Scientist: The target is an endonuclease domain-containing protein from Conexibacter, possibly just one domain of it.

Its sequence is MVRHHELPRPQTNAIVHGREVDAWWPSARLAVELDGWQDHGTRRAFQRDREKANSLAERGVTLLRFTHHDTVDRPAAVAGQISRMLERAASS

The starting minibinder is DRRLRRAERFYKVAKEILLEVLMLLADARSGGRSHSSDFVAAVIVAHTIAARALHEVSRLFARLRRERRRRRRRRRRRRRRRRRR

Computed backbone of the complex, before any changes:
């Protein structure tokens, strides 16, 4: 029986430098947000999203945000991007 | 408030389920050896169901928050009218 390579499990609903994220991998310094139905068109929401991403980036955290469209219509691409980021961090 | 707290819990659970299914899909594709096509298809179906559920729960959550705001406004108006009488 061949053992499958297992990616590390995230911490869900984590607080990272004062910001809540849906998934957090500390070893990879990777945060992921899975957006459901939201008001992405409001100026305040856009500004807050940008400020969160900049704040985390300043602290060396990579933040990936996936929309409803991404998760419903392109799940393999979403999973692949997460996998590649985790594999990259492991080889560094 | 009870309805809103319940909707919030479902929203968080839906996100956790979606993450688990995404990690299953990522594991299946990253091993260099594909699982059976039936297994991969089943994981994709499960993912689609979870993603649609998350979408619907987020819409419910937003609706309940708007409803709570409207109830608070109505209570303020009733208090003002009673003081004028």
């Amino acid at each position: 029986m061949v053992r499958h390579h297992e990616l590390p499990r995230p911490q869900t609903n984590a607080i990272v430098h004062g910001r809540e994220v849906d998934a957090w991998w500390p070893s990879a310094r990777l945060a992921v947000e899975l957006d459901g139905w939201q008001d992405h068109g409001t100026r305040r929401a856009f500004q807050r999203d940008r400020e969160k991403a900049n704040s985390l980036a300043e602290r060396g955290v990579t933040l990936l945000r996936f929309t409803h469209h991404d998760t419903v219509d392109r799940p393999a691409a979403v999973a692949g991007q997460i996998s590649r980021m985790l594999e990259r961090a492991a080889s560094s | 408030d009870r309805r809103l707290r319940r909707a919030e819990r479902f929203y968080k659970v839906a996100k956790e389920i979606l993450l688990e299914v995404l990690m299953l899909l990522a594991d299946a594709r990253s091993g260099g050896r594909s699982h059976s096509s039936d297994f991969v298809a089943a994981v994709i179906v499960a993912h689609t169901i979870a993603a649609r559920a998350l979408h619907e729960v987020s819409r419910l959550f937003a609706r309940l928050r708007r409803e709570r705001r409207r109830r608070r406004r109505r209570r303020r108006r009733r208090r003002r009218r009673r003081r004028r009488r």

Where does it sit?

Colleague: Its two helices lie across the target's early loops, strands and C-terminal helices. These structures and binding outcomes are all computed, and however plausible, none is measured.

Scientist: The first candidate is L22V+A51S. Binder Leu22 rests on target Val78, and Ala51 on target Val72. Does this compromise binding?

Colleague: No, predicted binding is intact. Val22 touches target Val78 and Ala79, and Ser51 keeps its partner, so these modest substitutions seem to fit. The starting design remains the incumbent, our best so far.

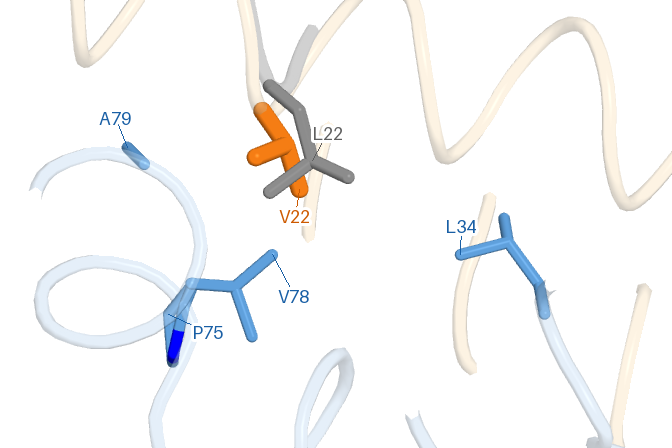
L22V is shown near target Val78 and Ala79, with the old side chain gray, the new one orange and target residues blue. The close-ups each come from a single predicted structure, whose polar contacts are dashed; only those that persist from model to model count as bonds in the text.

Scientist: In S30R+A62M, Ser30 only grazes target His5, Leu7, Ser83 and Glu87, while Ala62 has no steady partner. How does the interaction change?

Colleague: It is predicted to be enhanced, and both changes carry forward. Arg30 forms a salt bridge with target Glu87, hydrogen-bonds to the His5 backbone and lies against Leu7. Met62 makes no lasting contact, so arginine's reach and charge are the likelier cause.

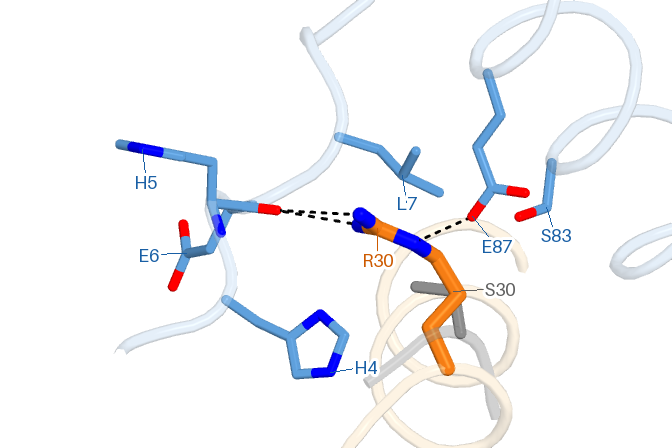
S30R is shown with target His5, Leu7 and Glu87.

Scientist: Take Y11W+R29Q+R83D. Tyr11 hydrogen-bonds to target Asp35, Arg29 leans on target Ala76, and Arg83 has no steady contact. Does this raise, lower or preserve binding?

Colleague: It preserves predicted binding, so the incumbent stays. Trp11 loses the hydrogen bond, Gln29 adds one to the target's Ala76 backbone, and Asp83 remains unengaged. Gains and losses may cancel.

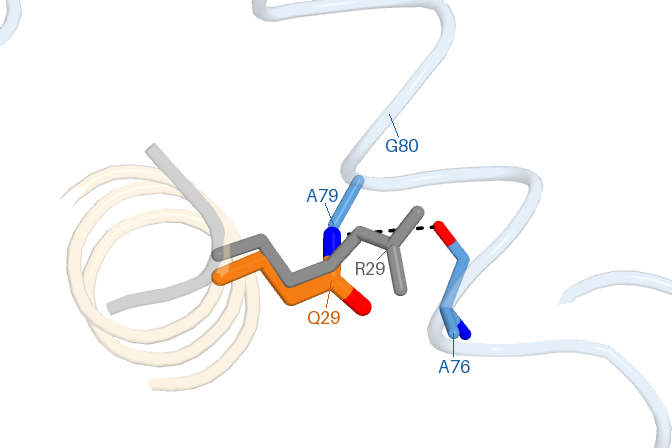
R29Q is shown beside target Ala76.

Scientist: Leu19 sits against target Ala23 and Leu34, and Gly32 is in a binder loop without a steady partner. Which way does L19R+G32R push binding?

Colleague: Sharply downward in the prediction, so we drop it. No reliable bound arrangement emerges. Putting a charge against that hydrophobic patch is probably costly, though losing a flexible loop glycine could also matter.

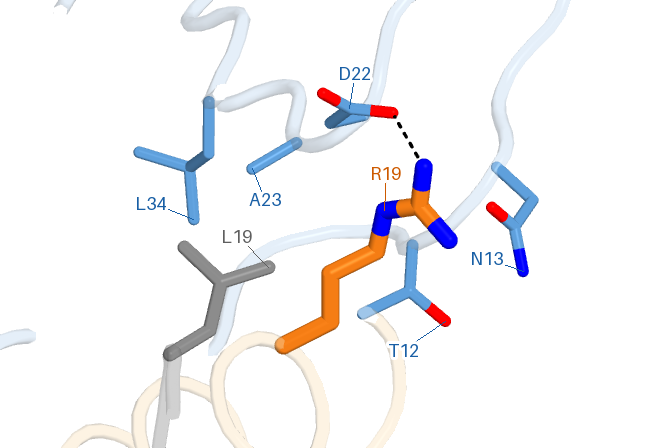
L19R is shown with target Ala23 and Leu34.

Scientist: Next is L25I+R29V+H55N. Leu25 touches target Pro75 and Ala79, Arg29 meets target Ala76, and His55 hydrogen-bonds to target His68. Does this favour or disfavour binding?

Colleague: Neither, as modelled, and the incumbent holds. Ile25 covers target Ala76 and Ala79, perhaps compensating as Val29 loses contact. Asn55 still touches target His68, without the hydrogen bond.

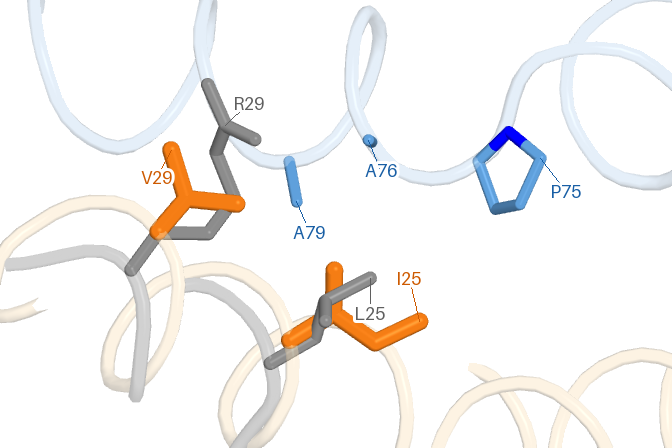
L25I and R29V are shown with target Pro75, Ala76 and Ala79.

Scientist: Consider L19I+D27N+S58K. Leu19 contacts target Ala23 and Leu34, Asp27 bonds to the target's Leu7 backbone near Glu6, and Ser58 has no stable partner. Would this candidate bind more strongly or weakly?

Colleague: More strongly, the prediction suggests, making it the incumbent. Ile19 keeps the old contacts and adds target Pro10, Thr12 and Asp22. Asn27 retains the backbone bond without placing a negative charge beside target Glu6. Lys58 hydrogen-bonds to the backbone of target Asp35 and Trp37. Any of these could contribute.

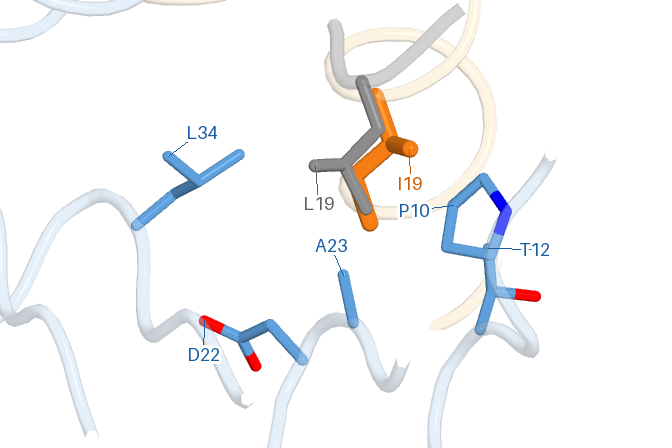
L19I is shown among target Pro10, Thr12, Asp22, Ala23 and Leu34.

Scientist: Binder Glu20 forms a salt bridge with target Arg9, while Arg80 has no regular contact. Tell me if E20N+R80P compromises binding.

Colleague: No, computed binding holds level, and we keep the incumbent. Neither new residue engages the target. The bridge seems dispensable here, perhaps offset by a new one between binder Lys58 and target Asp35.

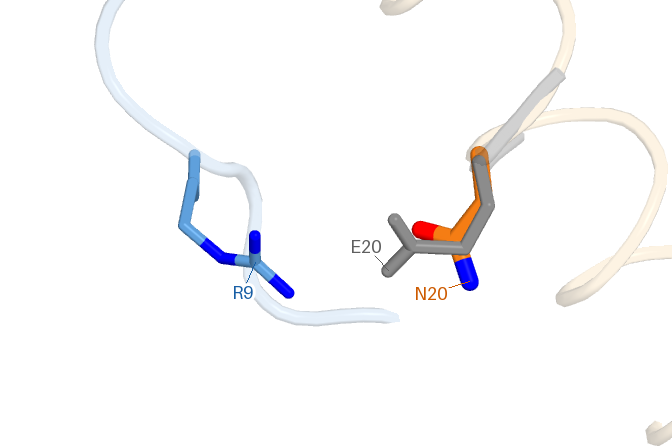
E20N is shown beside target Arg9.

Scientist: Lys12 touches target Asn13 and bonds to it through the backbone, and Ala26 rests on target Ala79. How does K12S+A26S alter the interaction?

Colleague: It leaves the predicted strength about the same, so neither is adopted. Ser12 keeps the backbone bond, which needs no long side chain. Ser26 hydrogen-bonds to the target's Ala79 backbone and is presumably small enough to fit.

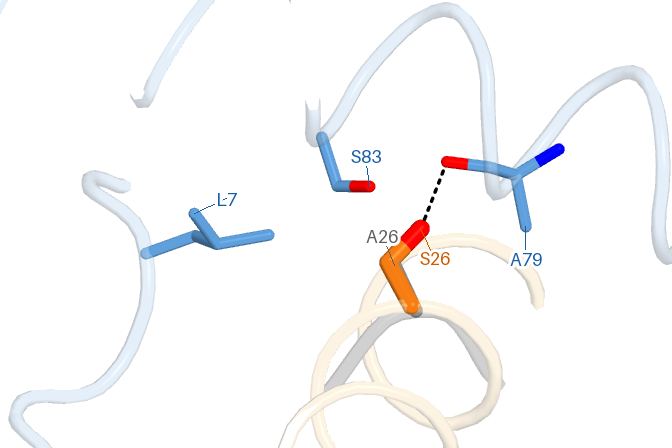
A26S is shown with target Leu7, Ala79 and Ser83.

Scientist: In M23V+R29Q, Met23 lies against target Leu7 and Trp25, and Arg29 against target Ala76. Is binding raised, lowered or preserved?

Colleague: Preserved, by prediction, leaving the incumbent in place. The shorter Val23 touches target Pro10 instead, apparently an adequate hydrophobic substitute. Gln29 again bonds to the target's Ala76 backbone.

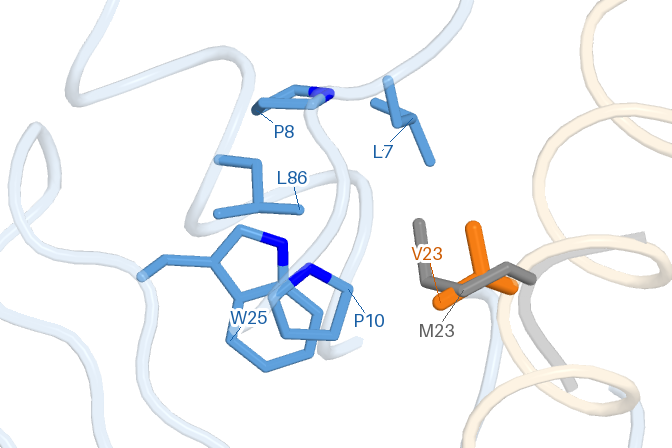
M23V is shown with target Leu7, Pro10 and Trp25.

Scientist: Lys15 makes a salt bridge with target Asp22 and a hydrogen bond to Asn13, while Ala26 meets target Ala79. In which direction does K15E+A26S move binding?

Colleague: Predicted binding falls steeply, with no dependable pose, and the candidate is discarded. A26S was tolerated earlier, which points to Glu15: it would turn the attraction to target Asp22 into repulsion.

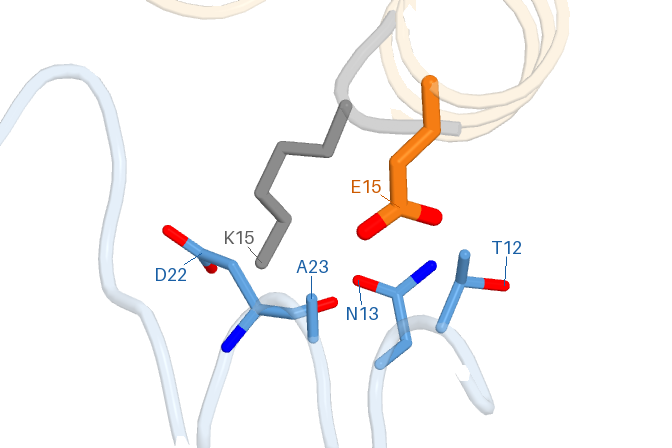
K15E is laid onto the incumbent's pose near target Asn13 and Asp22.

Scientist: Now N27S+H55M. Asn27 touches target Glu6 and bonds to the Leu7 backbone. His55 contacts target Trp37 and His68, with a backbone hydrogen bond to Asp35. Is the pair favourable or unfavourable?

Colleague: It disfavours binding in the model, so we leave it. Ser27 only brushes target Leu7, and Met55 scarcely reaches His68. Serine may be too short, and methionine lacks histidine's polar ring, but their effects can't be separated.

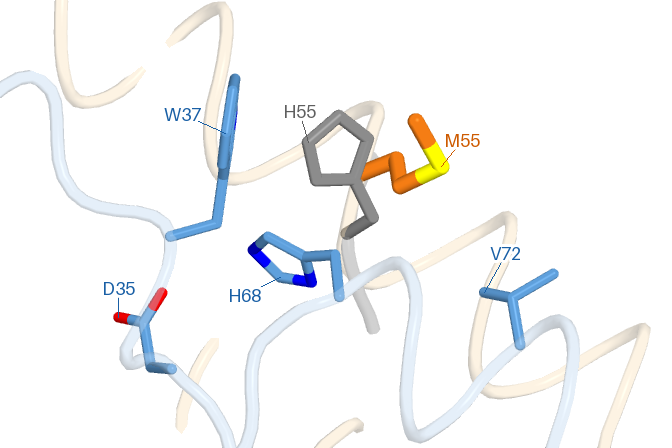
H55M is shown with target Asp35, Trp37 and His68.

Scientist: For R29F+R30E+H55Y, Arg29 touches target Ala76, Arg30 bridges to target Glu87, and His55 meets target Asp35, Trp37 and His68. Stronger or weaker?

Colleague: Weaker, it seems from the prediction, and the incumbent stands. Phe29 finds no steady partner, and Tyr55 keeps only target His68. Glu30 loses the bond to the target's His5 backbone and puts a like charge beside Glu87, a plausible cause, though not an isolated one.

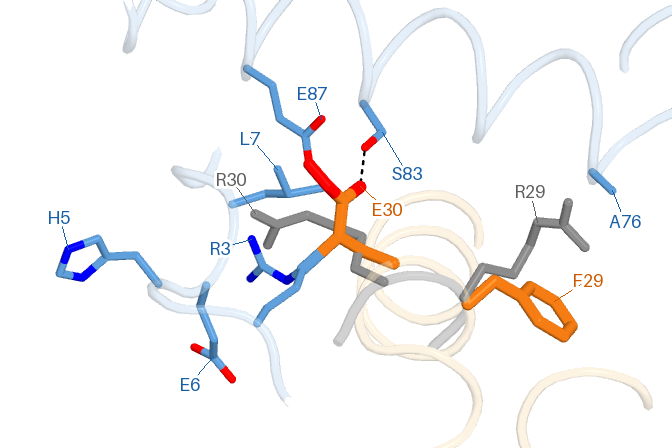
R30E and R29F are shown with target His5, Leu7, Ala76 and Glu87.

Scientist: Arg29 still leans on target Ala76, and Ile44 just skims target Pro75. Does R29Q+I44A compromise binding?

Colleague: It doesn't; it strengthens predicted binding, and both changes join the incumbent. Gln29 bonds to the target's Ala76 backbone, while Ala44 still only skims Pro75. Binder Thr48 now touches target Val72 and bonds to its backbone. R29Q brought no gain in earlier combinations, so the smaller Ala44 may help by letting the second helix settle.

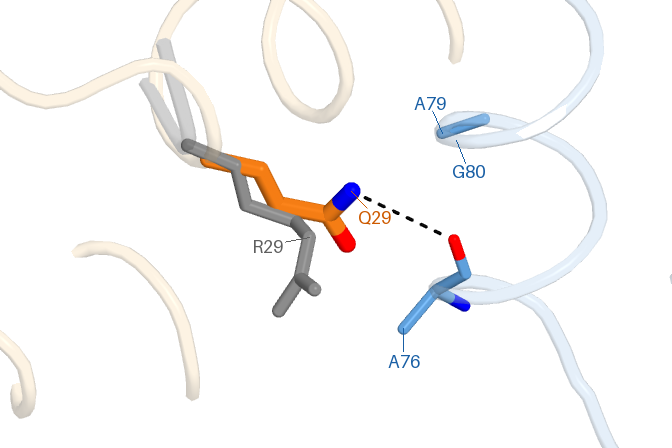
R29Q is shown with target Ala76, Ala79 and Gly80.

Scientist: Neither Phe61 nor Arg85 holds a steady target contact. What does F61L+R85Q do to the interaction?

Colleague: It leaves it essentially unaltered in the model, and isn't kept. Leu61 and Gln85 are also unengaged, which probably explains it.

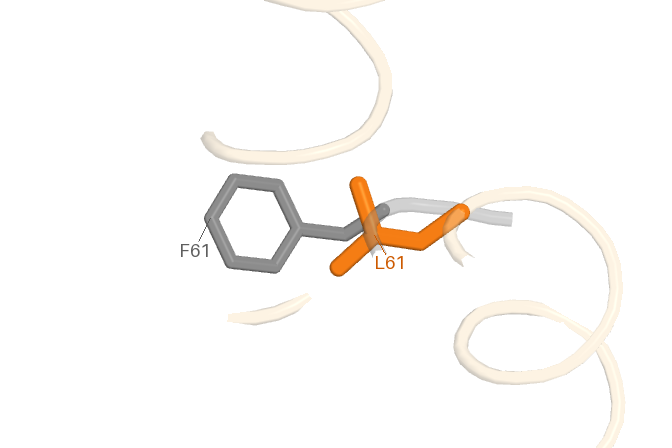
F61L is shown with no target residue near enough to draw.

Scientist: Take Y11W+H47I+R85Q. Tyr11 now lacks a steady partner, as does Arg85. His47 touches target Thr71 and Pro75 and bonds to the Thr71 backbone. Does binding rise, fall or hold?

Colleague: It is predicted to hold, so the incumbent remains. Trp11 and Gln85 make no lasting contacts. Ile47 gives up target Thr71 but keeps Pro75, suggesting that nonpolar packing can suffice there.

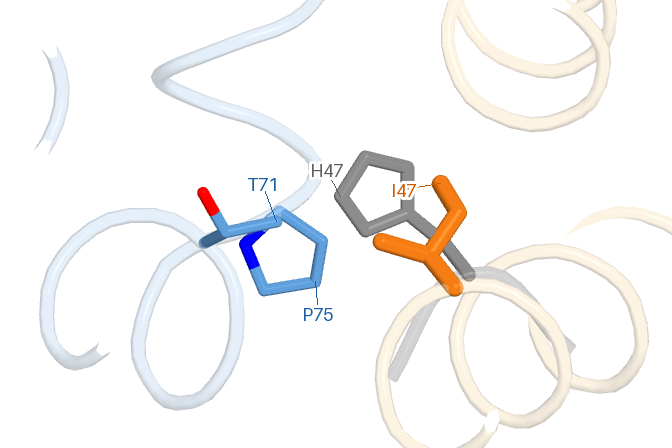
H47I is shown with target Thr71 and Pro75.

Scientist: With Tyr11 unengaged, Glu20 bridging to target Arg9 and Ala26 on target Ala79, where does Y11F+E20N+A26S push binding?

Colleague: Far downward, as computed, so it is set aside. Phe11 has no stable contact, Asn20 loses the bridge, and Ser26 bonds to the target's Ala79 backbone. Binder Lys15, Ile19 and Thr48 also lose contacts. E20N and A26S were each tolerated before, and the contacts don't clearly explain so large a drop.

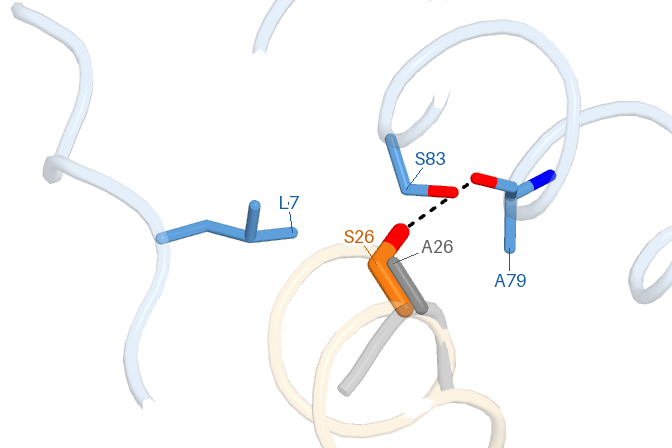
A26S is shown near target Leu7, Ala79 and Ser83.

Scientist: Consider R30L+T48F+H55N. Arg30 engages target His5, Leu7 and Glu87, Thr48 bonds to the target's Val72 backbone, and His55 bonds to target Asp35 and touches His68. Does this favour or disfavour binding?

Colleague: It heavily disfavours predicted binding, and isn't retained. Leu30 touches target Leu7 and Glu87 but loses the salt bridge and hydrogen bond. Phe48 loses target Val72, and Asn55 keeps only His68. H55N was tolerated in an earlier design, so the other changes are likelier causes.

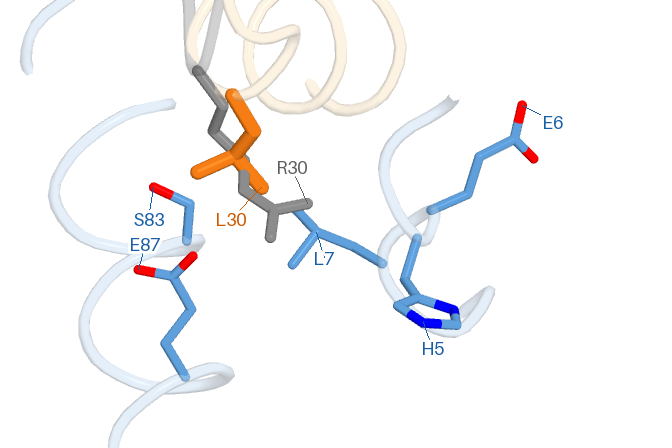
R30L is shown with target His5, Leu7 and Glu87.

Scientist: Which design comes out best?

Colleague: The one carrying L19I+D27N+R29Q+S30R+I44A+S58K+A62M. Its modelled interface is confident, and its predicted binding is far better than the start's.

Its sequence is DRRLRRAERFYKVAKEILIEVLMLLANAQRGGRSHSSDFVAAVAVAHTIAARALHEVKRLFMRLRRERRRRRRRRRRRRRRRRRR

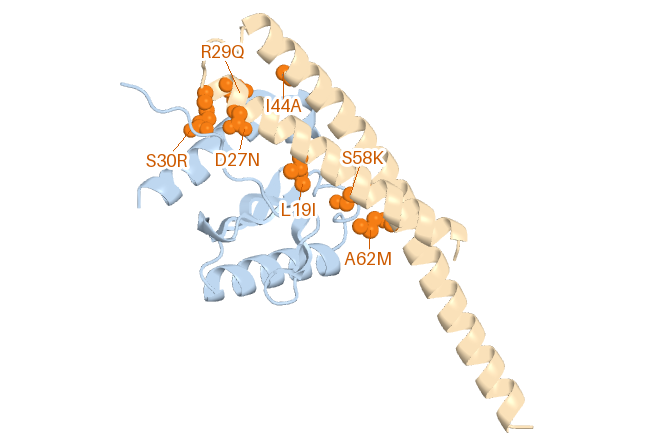
The final complex shows the target in pale blue and the binder in pale orange, with side chains that differ from the start as orange spheres.

Scientist: What does this target want from a binder?

Colleague: The predictions favour a hydrophobic face on the first helix: Leu18, Ile19, Leu22, Met23 and Leu25, covering target Leu7, Pro10, Ala23, Trp25, Leu34 and the helix around Ala79. Conservative swaps at binder positions 22, 23 and 25 appear tolerated. Around that face they favour positive Lys15 and Arg30 opposite target Asp22 and Glu87, and neutral Asn27 and Gln29 bonding to the target's backbone.

On the second helix, they favour small Ala44, Thr48 against target Val72, and His55 and Lys58 near target Asp35. They argue against acidic residues at binder positions 15 and 30, arginine at 19, and probably leucine at 30 or a bulky ring at 48. Since changes came in groups, each preference is an inference, and even changes tolerated in separate candidates may not be tolerated together.